The binder covered a surface of the DUF4159 domain-containing protein, from a Gammaproteobacteria bacterium, made up of several strands, their neighbouring loops and a helical stretch. The surface mixed nonpolar side chains with polar groups and exposed backbone.

Target sequence: MTVAAMTRLRLRRIVALAILLITPTLQAQDGSPEYVDLRFVTVASDQQTEWAPLLRKRRDVVQEQGMAFFHVFQRLRGPLGVYLIVTPHTPVGTPASERANTYWLEDLQKTVASQSLITAINYTGPPTNSWSHPAEPFMLARRFTAAADQSNSYGQWLAGELSPAYRDAGVDDARTLRAVVGWGPGTWIHLTFMDSWPGKRLGLDQSMLNRGAAMVVGEEYYLYSFREDLSYTAD

Starting binder, an 82-residue minibinder: GDDDDDEEELRHDLSALKSYFKQMGAPKEEMREQIENFLEENDLDSEEAEEAAEEFLAKADDDFDEAFDEFSDALIEARRRR

Co-folded model of the target and the binder:
Amino acid sequence: MTVAAMTRLRLRRIVALAILLITPTLQAQDGSPEYVDLRFVTVASDQQTEWAPLLRKRRDVVQEQGMAFFHVFQRLRGPLGVYLIVTPHTPVGTPASERANTYWLEDLQKTVASQSLITAINYTGPPTNSWSHPAEPFMLARRFTAAADQSNSYGQWLAGELSPAYRDAGVDDARTLRAVVGWGPGTWIHLTFMDSWPGKRLGLDQSMLNRGAAMVVGEEYYLYSFREDLSYTAD
Amino acid sequence: GDDDDDEEELRHDLSALKSYFKQMGAPKEEMREQIENFLEENDLDSEEAEEAAEEFLAKADDDFDEAFDEFSDALIEARRRR
Repeated sequence: MTVAAMTRLRLRRIVALAILLITPTLQAQDGSPEYVDLRFVTVASDQQTEWAPLLRKRRDVVQEQGMAFFHVFQRLRGPLGVYLIVTPHTPVGTPASERANTYWLEDLQKTVASQSLITAINYTGPPTNSWSHPAEPFMLARRFTAAADQSNSYGQWLAGELSPAYRDAGVDDARTLRAVVGWGPGTWIHLTFMDSWPGKRLGLDQSMLNRGAAMVVGEEYYLYSFREDLSYTAD
Repeated sequence: GDDDDDEEELRHDLSALKSYFKQMGAPKEEMREQIENFLEENDLDSEEAEEAAEEFLAKADDDFDEAFDEFSDALIEARRRR
């Protein structure tokens, strides 16, 4: 039994089996991962006023090209001009992806002091075609690094324990993502939404939470607000 | 079955890696770092895979798409031999 084969097969089969038990319409693409891109951007200090109009132009370009969503979040604490842009992953070689990349590289990148991009798989939570403008204005983004020999077990804990616990607590829009490209091995991202900071206490079982924490060697979190004026969701 | 699913996941992840490099306009050193991380995450960090990675990096300036597709095929073949 290989850990990598177990992780890939277990996760996809658990989700696919649950979906198949609930609705036959999910049979068509159950085996394909849903990729999303998360772009973390720090805008150059002397470009703060130029950034938003240029980003709106990029939003309009990708909207014209049919991108399903373009969600922009702004960091609430820390340096000014820090953003997270969340989009579907665009397959390589499409005309849409080439035009969007050209605009980013030629125009928008000049306003940026630093950036990092990750491509991640939507691991638990709602399917990406249901990702709309968040109903709640704040998003907590947490980056977890699993210990080298614990990443598979961490994923099992997410799918088998944390995600059901969120649903039992009435949280239907929590998202866990597995980073595939852009960061180091074993990296996971949790996105949760809230009406106010620090958010509602959920009463999750502490013993369950401790089991997950024991598999993690690094954790960072960031609070964002949703920037509806910079964002787009397809109807 | 399972072998087809495993290989298909790797193909999708490799397509994501290709798109990542194109979106970032990544310099060679960043591409090397991300390839090393990718190989480790997928249990493909062998001497053969490292050699394929360096061959890609050497050719990427001339024809990125062809060089990457050859690299991708090499990794798929390495997965099949496991």

All structures and changes in binding described here were predicted, and none was measured. Each round edited the best design so far, called the working design, and was compared with it. Edits always refer to the binder.

## Round 1: Y20G and K22A

Y20G and K22A, both in the first helix, ranked lower than the start. Neither design could be placed reliably on the target, so contacts offered no explanation. The start remained the working design.

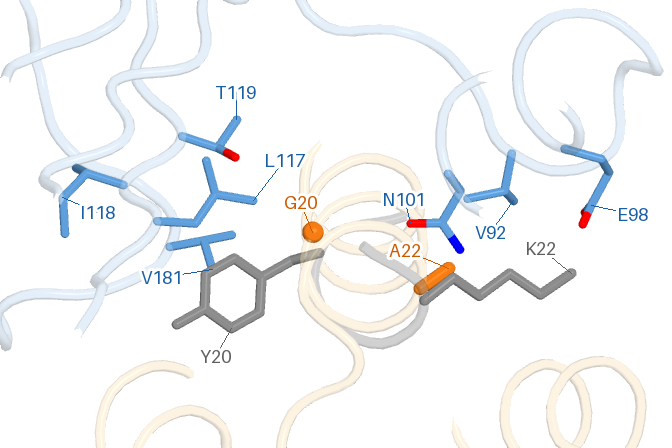
Y20G and K22A near target V92, E98, L117 and T119, with old side chains in gray, new ones in orange and target residues in blue. The close-ups each come from a single predicted structure, whose polar contacts are dashed; the discussion ignores those that don't recur across predictions.

## Round 2: Y20N and R82Q

Y20N with R82Q came out ahead in the prediction and became the working design. The binder now had a defined position, with N20 lying against target L117 and V181 and hydrogen bonding to T119 and the L117 backbone. Q82, at the binder's end, made no lasting contact. The compact amide at position 20, able to both donate and accept hydrogen bonds, was therefore the likelier cause.

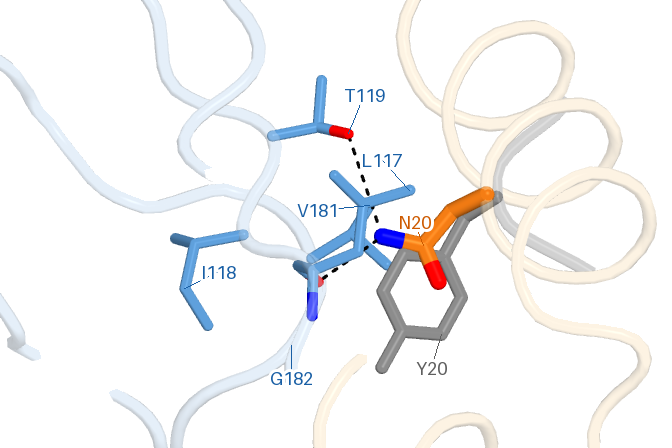
Y20N with target L117, T119 and V181.

## Round 3: K18L and Q23E

K18L and Q23E ranked far lower and were dropped. In the first helix, K18 had rested against target V92, while Q23 had touched L117 and hydrogen bonded to D37. After the edits, the binder's placement became uncertain. A glutamate facing the acidic D37 may have been repelled, though K18L could also have contributed.

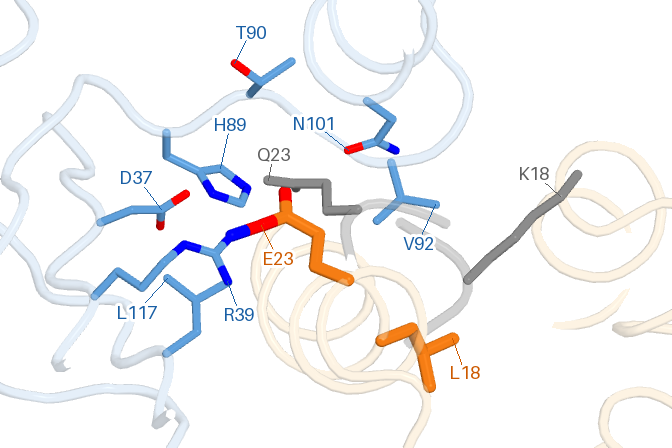
Q23E and K18L with target D37, V92 and L117.

## Round 4: D13L and E41Q

D13L and E41Q came out far ahead in the prediction, and both were kept. D13 had hydrogen bonded to target Y35 and touched V180, whereas L13 lay against both V180 and V181, a plausibly better match of nonpolar surfaces. In the second helix, Q41 stayed against target P185 but exchanged the glutamate's salt bridge to R178 and hydrogen bond to the G186 backbone for a bond to the A179 backbone.

The wider interface shifted too. Binder M24, E30 and Q34 gained hydrogen bonds to target Q109, S116 and the L117 backbone, respectively, while N20 lost its bond to that backbone. Neither edit could be credited alone.

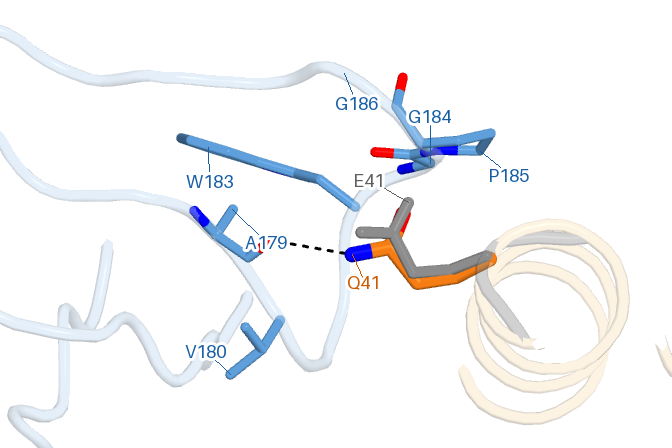
E41Q with target A179, P185 and G186, the old binder overlaid on the new pose.

## Round 5: N20E and G25Q

With N20E and G25Q, the design ranked far lower and was set aside. N20 had touched target L117 and bonded to T119, and the loop residue G25 had grazed Q109. The variant had no reliable placement. A longer, charged side chain may have fitted poorly at position 20, or the loop may have needed glycine's flexibility.

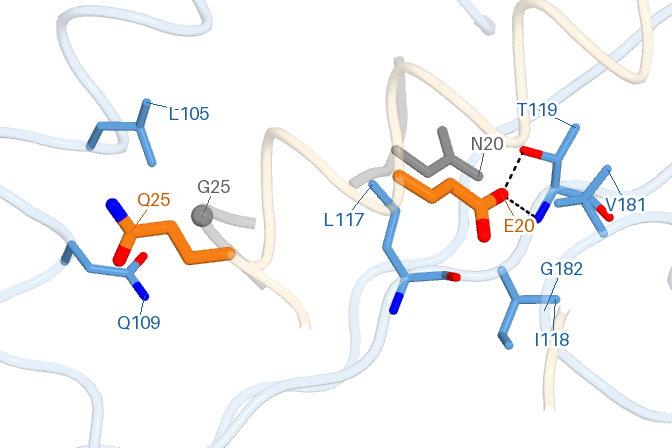
N20E and G25Q with target Q109, L117 and T119.

## Round 6: L13D and Q34E

L13D and Q34E fell far behind in the prediction and were not kept. Aspartate at position 13 recovered its hydrogen bonds to target Y35 but lost V181. In the second helix, E34 bonded to the backbone of target G182 instead of L117, and binder M24 and E30 lost their bonds to Q109 and S116. The result fitted a preference for nonpolar contact at position 13, although Q34E may have shared the cost.

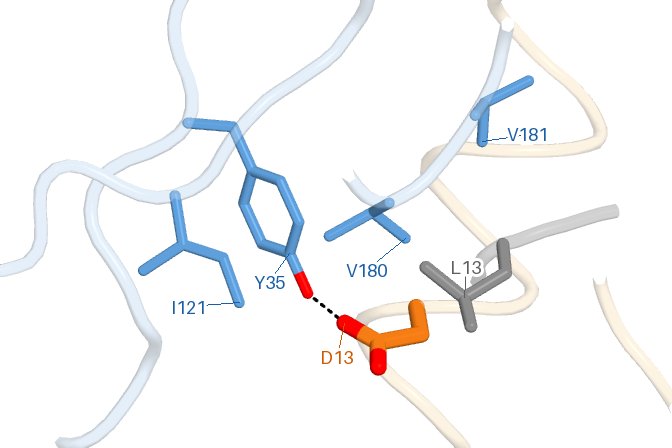
L13D with target Y35, V180 and V181.

## Round 7: D6A and H12F

D6A and H12F ranked about level with the working design, which was retained. Position 6 had no persistent target contact with either residue. F12 kept the histidine's contact with target Y35 and also reached H89, while binder K22 lost its salt bridge to target E98. These changes brought no net gain.

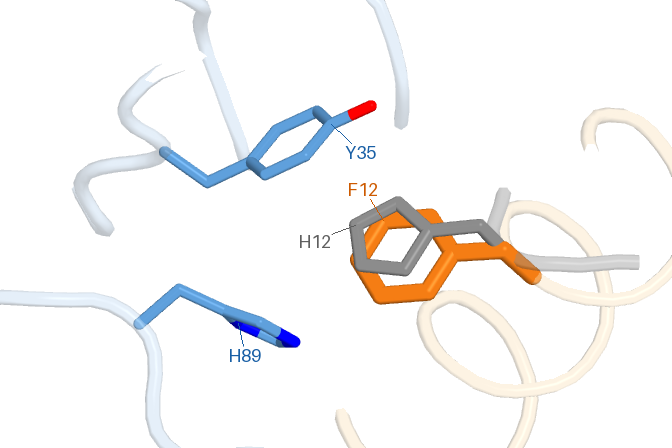
H12F with target Y35 and H89.

## Round 8: N20R and N37D

N20R with N37D ranked far lower and was discarded. The edits replaced N20, beside target L117 and T119, and second-helix N37, which had bonded to the G182 backbone and lain against W183 and G184. The complex could no longer be modelled with confidence. Arginine may have been too bulky, and aspartate lacks asparagine's side-chain hydrogen-bond donor, but their effects could not be separated.

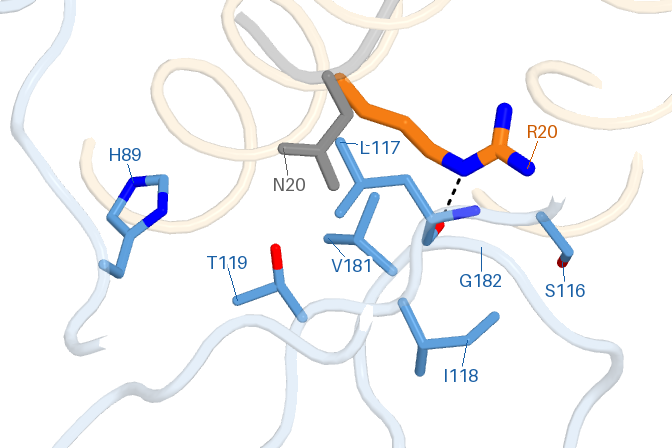
N20R with target L117, T119 and V181.

## Round 9: K18R and E30V

K18R and E30V made little difference to the prediction and were not carried forward. R18 only brushed target V92, where K18 had by then made no lasting contact. V30, in the second helix, gave up the glutamate's hydrogen bond to target S116, suggesting that this bond was dispensable.

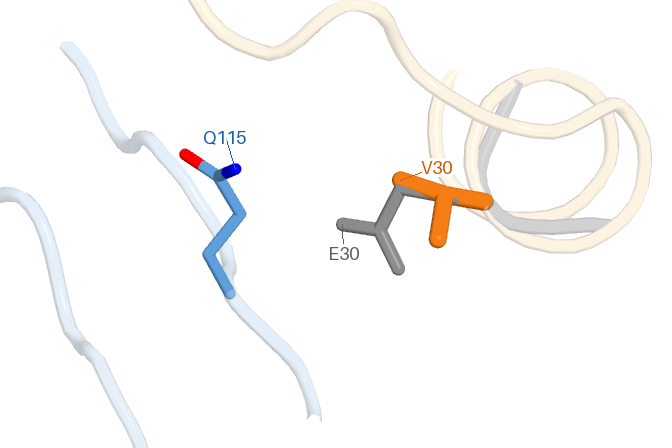
E30V with target Q115, the old binder overlaid on the new pose.

## Round 10: L17Q and N20D

L17Q and N20D came out far behind in the prediction, so the working design stood. D20 kept the contacts with target L117 and T119 but brought a negative charge close to D37. Q17 still touched target V181, now with a polar side chain, and binder L13 lost contact with that valine. Charge repulsion and poorer nonpolar contact were both plausible causes.

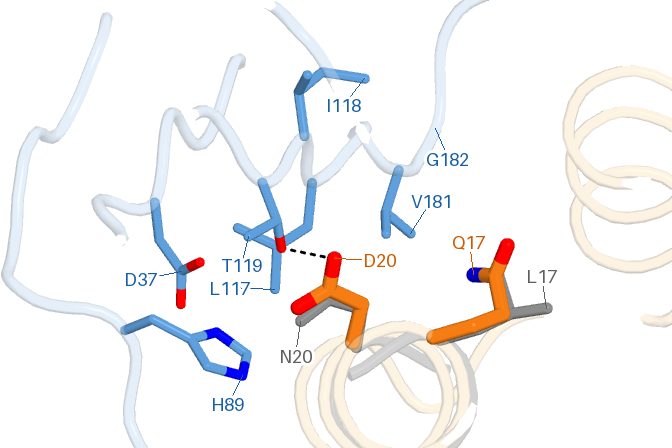
N20D and L17Q with target D37, L117, T119 and V181.

## Round 11: N37Q and R81K

The design carrying N37Q and R81K ranked far lower and was dropped. Q37 remained against target W183 and G184 but lost the hydrogen bond to the G182 backbone. Binder E30 and Q34 also lost their bonds to target S116 and L117. Since position 81, in the fourth helix, had no lasting contact either way, the likelier cause was glutamine's extra length displacing the amide.

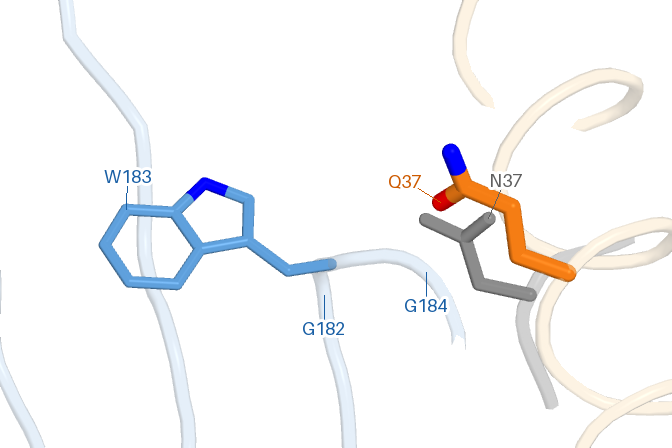
N37Q with target G182, W183 and G184.

## Round 12: D6E and A58E

D6E and A58E left the ranking essentially unchanged and were not adopted. These positions, in the first and third helices, did not consistently touch the target before or after the edits.

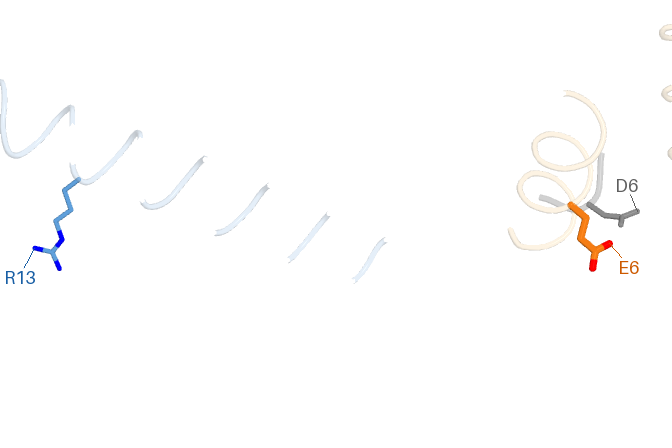
D6E with target R13.

## Round 13: S15L and G25N

S15L and G25N came out about even with the working design and did not replace it. Position 15 stayed clear of the target. N25 lay against target L105, where glycine had only grazed Q109, and the salt bridge from binder K22 to target E98 disappeared. The loop evidently did not require glycine, which pointed more toward N20E as the problem in round 5.

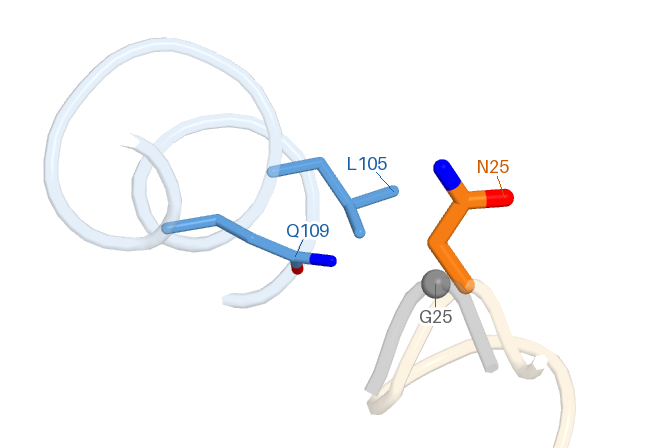
G25N with target L105 and Q109.

## Round 14: D6E and K22R

The prediction hardly moved with D6E and K22R, and neither was kept. Arginine preserved the lysine's salt bridge to target E98, as expected of another long, positive side chain, and position 6 again stayed out of the interface.

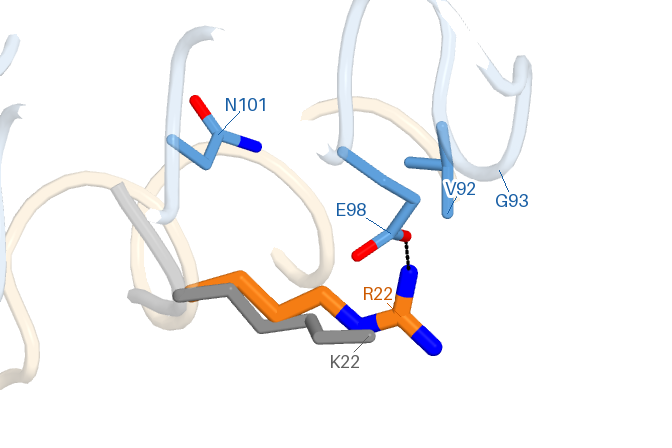
K22R with target V92, E98 and N101.

## Round 15: E9I and Q82E

E9I with Q82E ranked about the same, leaving the working design in place. Position 9, in the first helix, traded a hydrogen bond to target Y35 for nonpolar contact with the target's L17. E82 made only glancing contacts near the target's N-terminus, including R10 and R13.

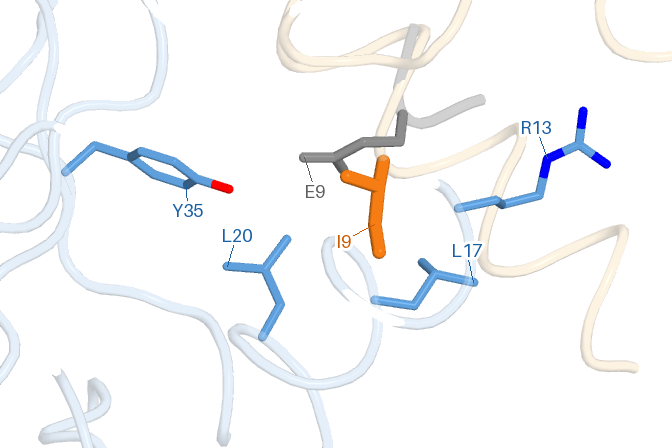
E9I with target R13, L17 and Y35.

## Round 16: D3N and E40M

D3N and E40M came out neither ahead nor behind and were not retained. Position 3 made no lasting contact. In the second helix, M40 rested against target P185 as the glutamate had, suggesting that this contact did not depend on charge.

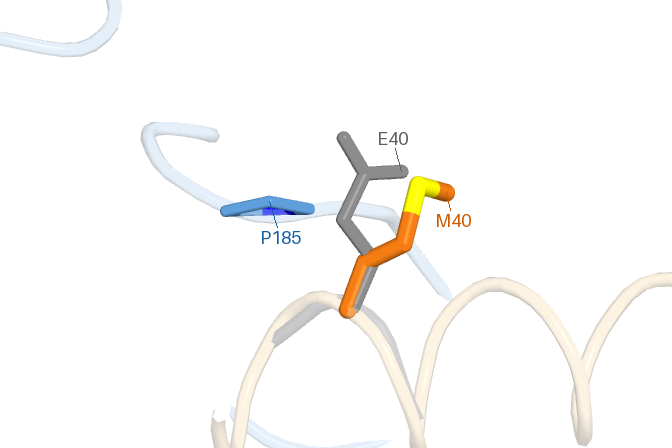
E40M with target P185.

## Round 17: L13M and A16I

L13M and A16I ranked higher and entered the working design. M13 kept the contacts with target V180 and V181 and added Y35. One helical turn along, A16 had touched only target H89, whereas I16 also reached Y35, T119 and V181. Binder S19 and Q23 gained contacts with the target loop around V92, while Q41 lost its bond to A179. The two nonpolar side chains probably filled the interface more completely, though their separate contributions were unknown.

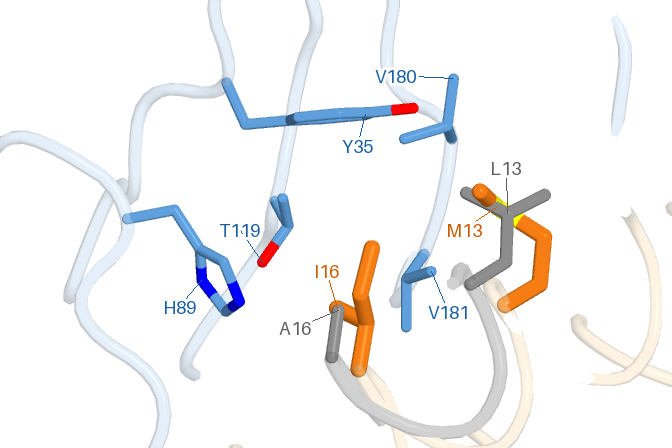
A16I and L13M with target Y35, H89, T119, V180 and V181.

## The final design and the target's preferences

The design from round 17 was the best overall. It carried D13M, A16I, Y20N, E41Q and R82Q, ranked far higher than the start and had a confidently predicted interface.

Final sequence: GDDDDDEEELRHMLSILKSNFKQMGAPKEEMREQIENFLEQNDLDSEEAEEAAEEFLAKADDDFDEAFDEFSDALIEARRRQ

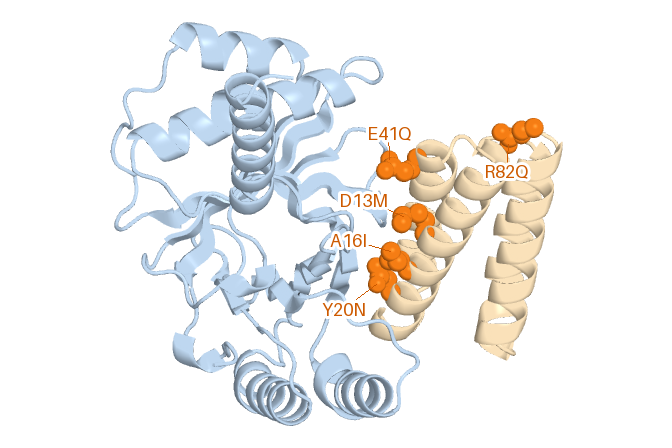
The final complex, with the target in pale blue, the binder in pale orange and side chains that differ from the start as orange spheres.

The predictions favored a nonpolar face on the binder's first helix, with M13, I16 and L17 covering the patch formed by target Y35, V180 and V181. Farther along, they favored neutral amides: N20 against target L117 and T119, and Q23 bonding to R39 and the T90 backbone. Binder M24 lay along target Q115 to L117. On the second helix, Q34 and the shorter N37 bonded to the backbones of target L117 and G182, and Q41 rested against P185.

Substitutions at binder positions 12, 22, 30 and 40, and most of those away from the interface, made little predicted difference. Because edits came in pairs, the cautions are inferences. The predictions disfavored acidic residues at binder positions 20 and 23 near target D37, bulky residues or glycine at 20, polar residues at 13 and 17, and acids at 34 and 37. At position 37, they also went against lengthening the asparagine to glutamine.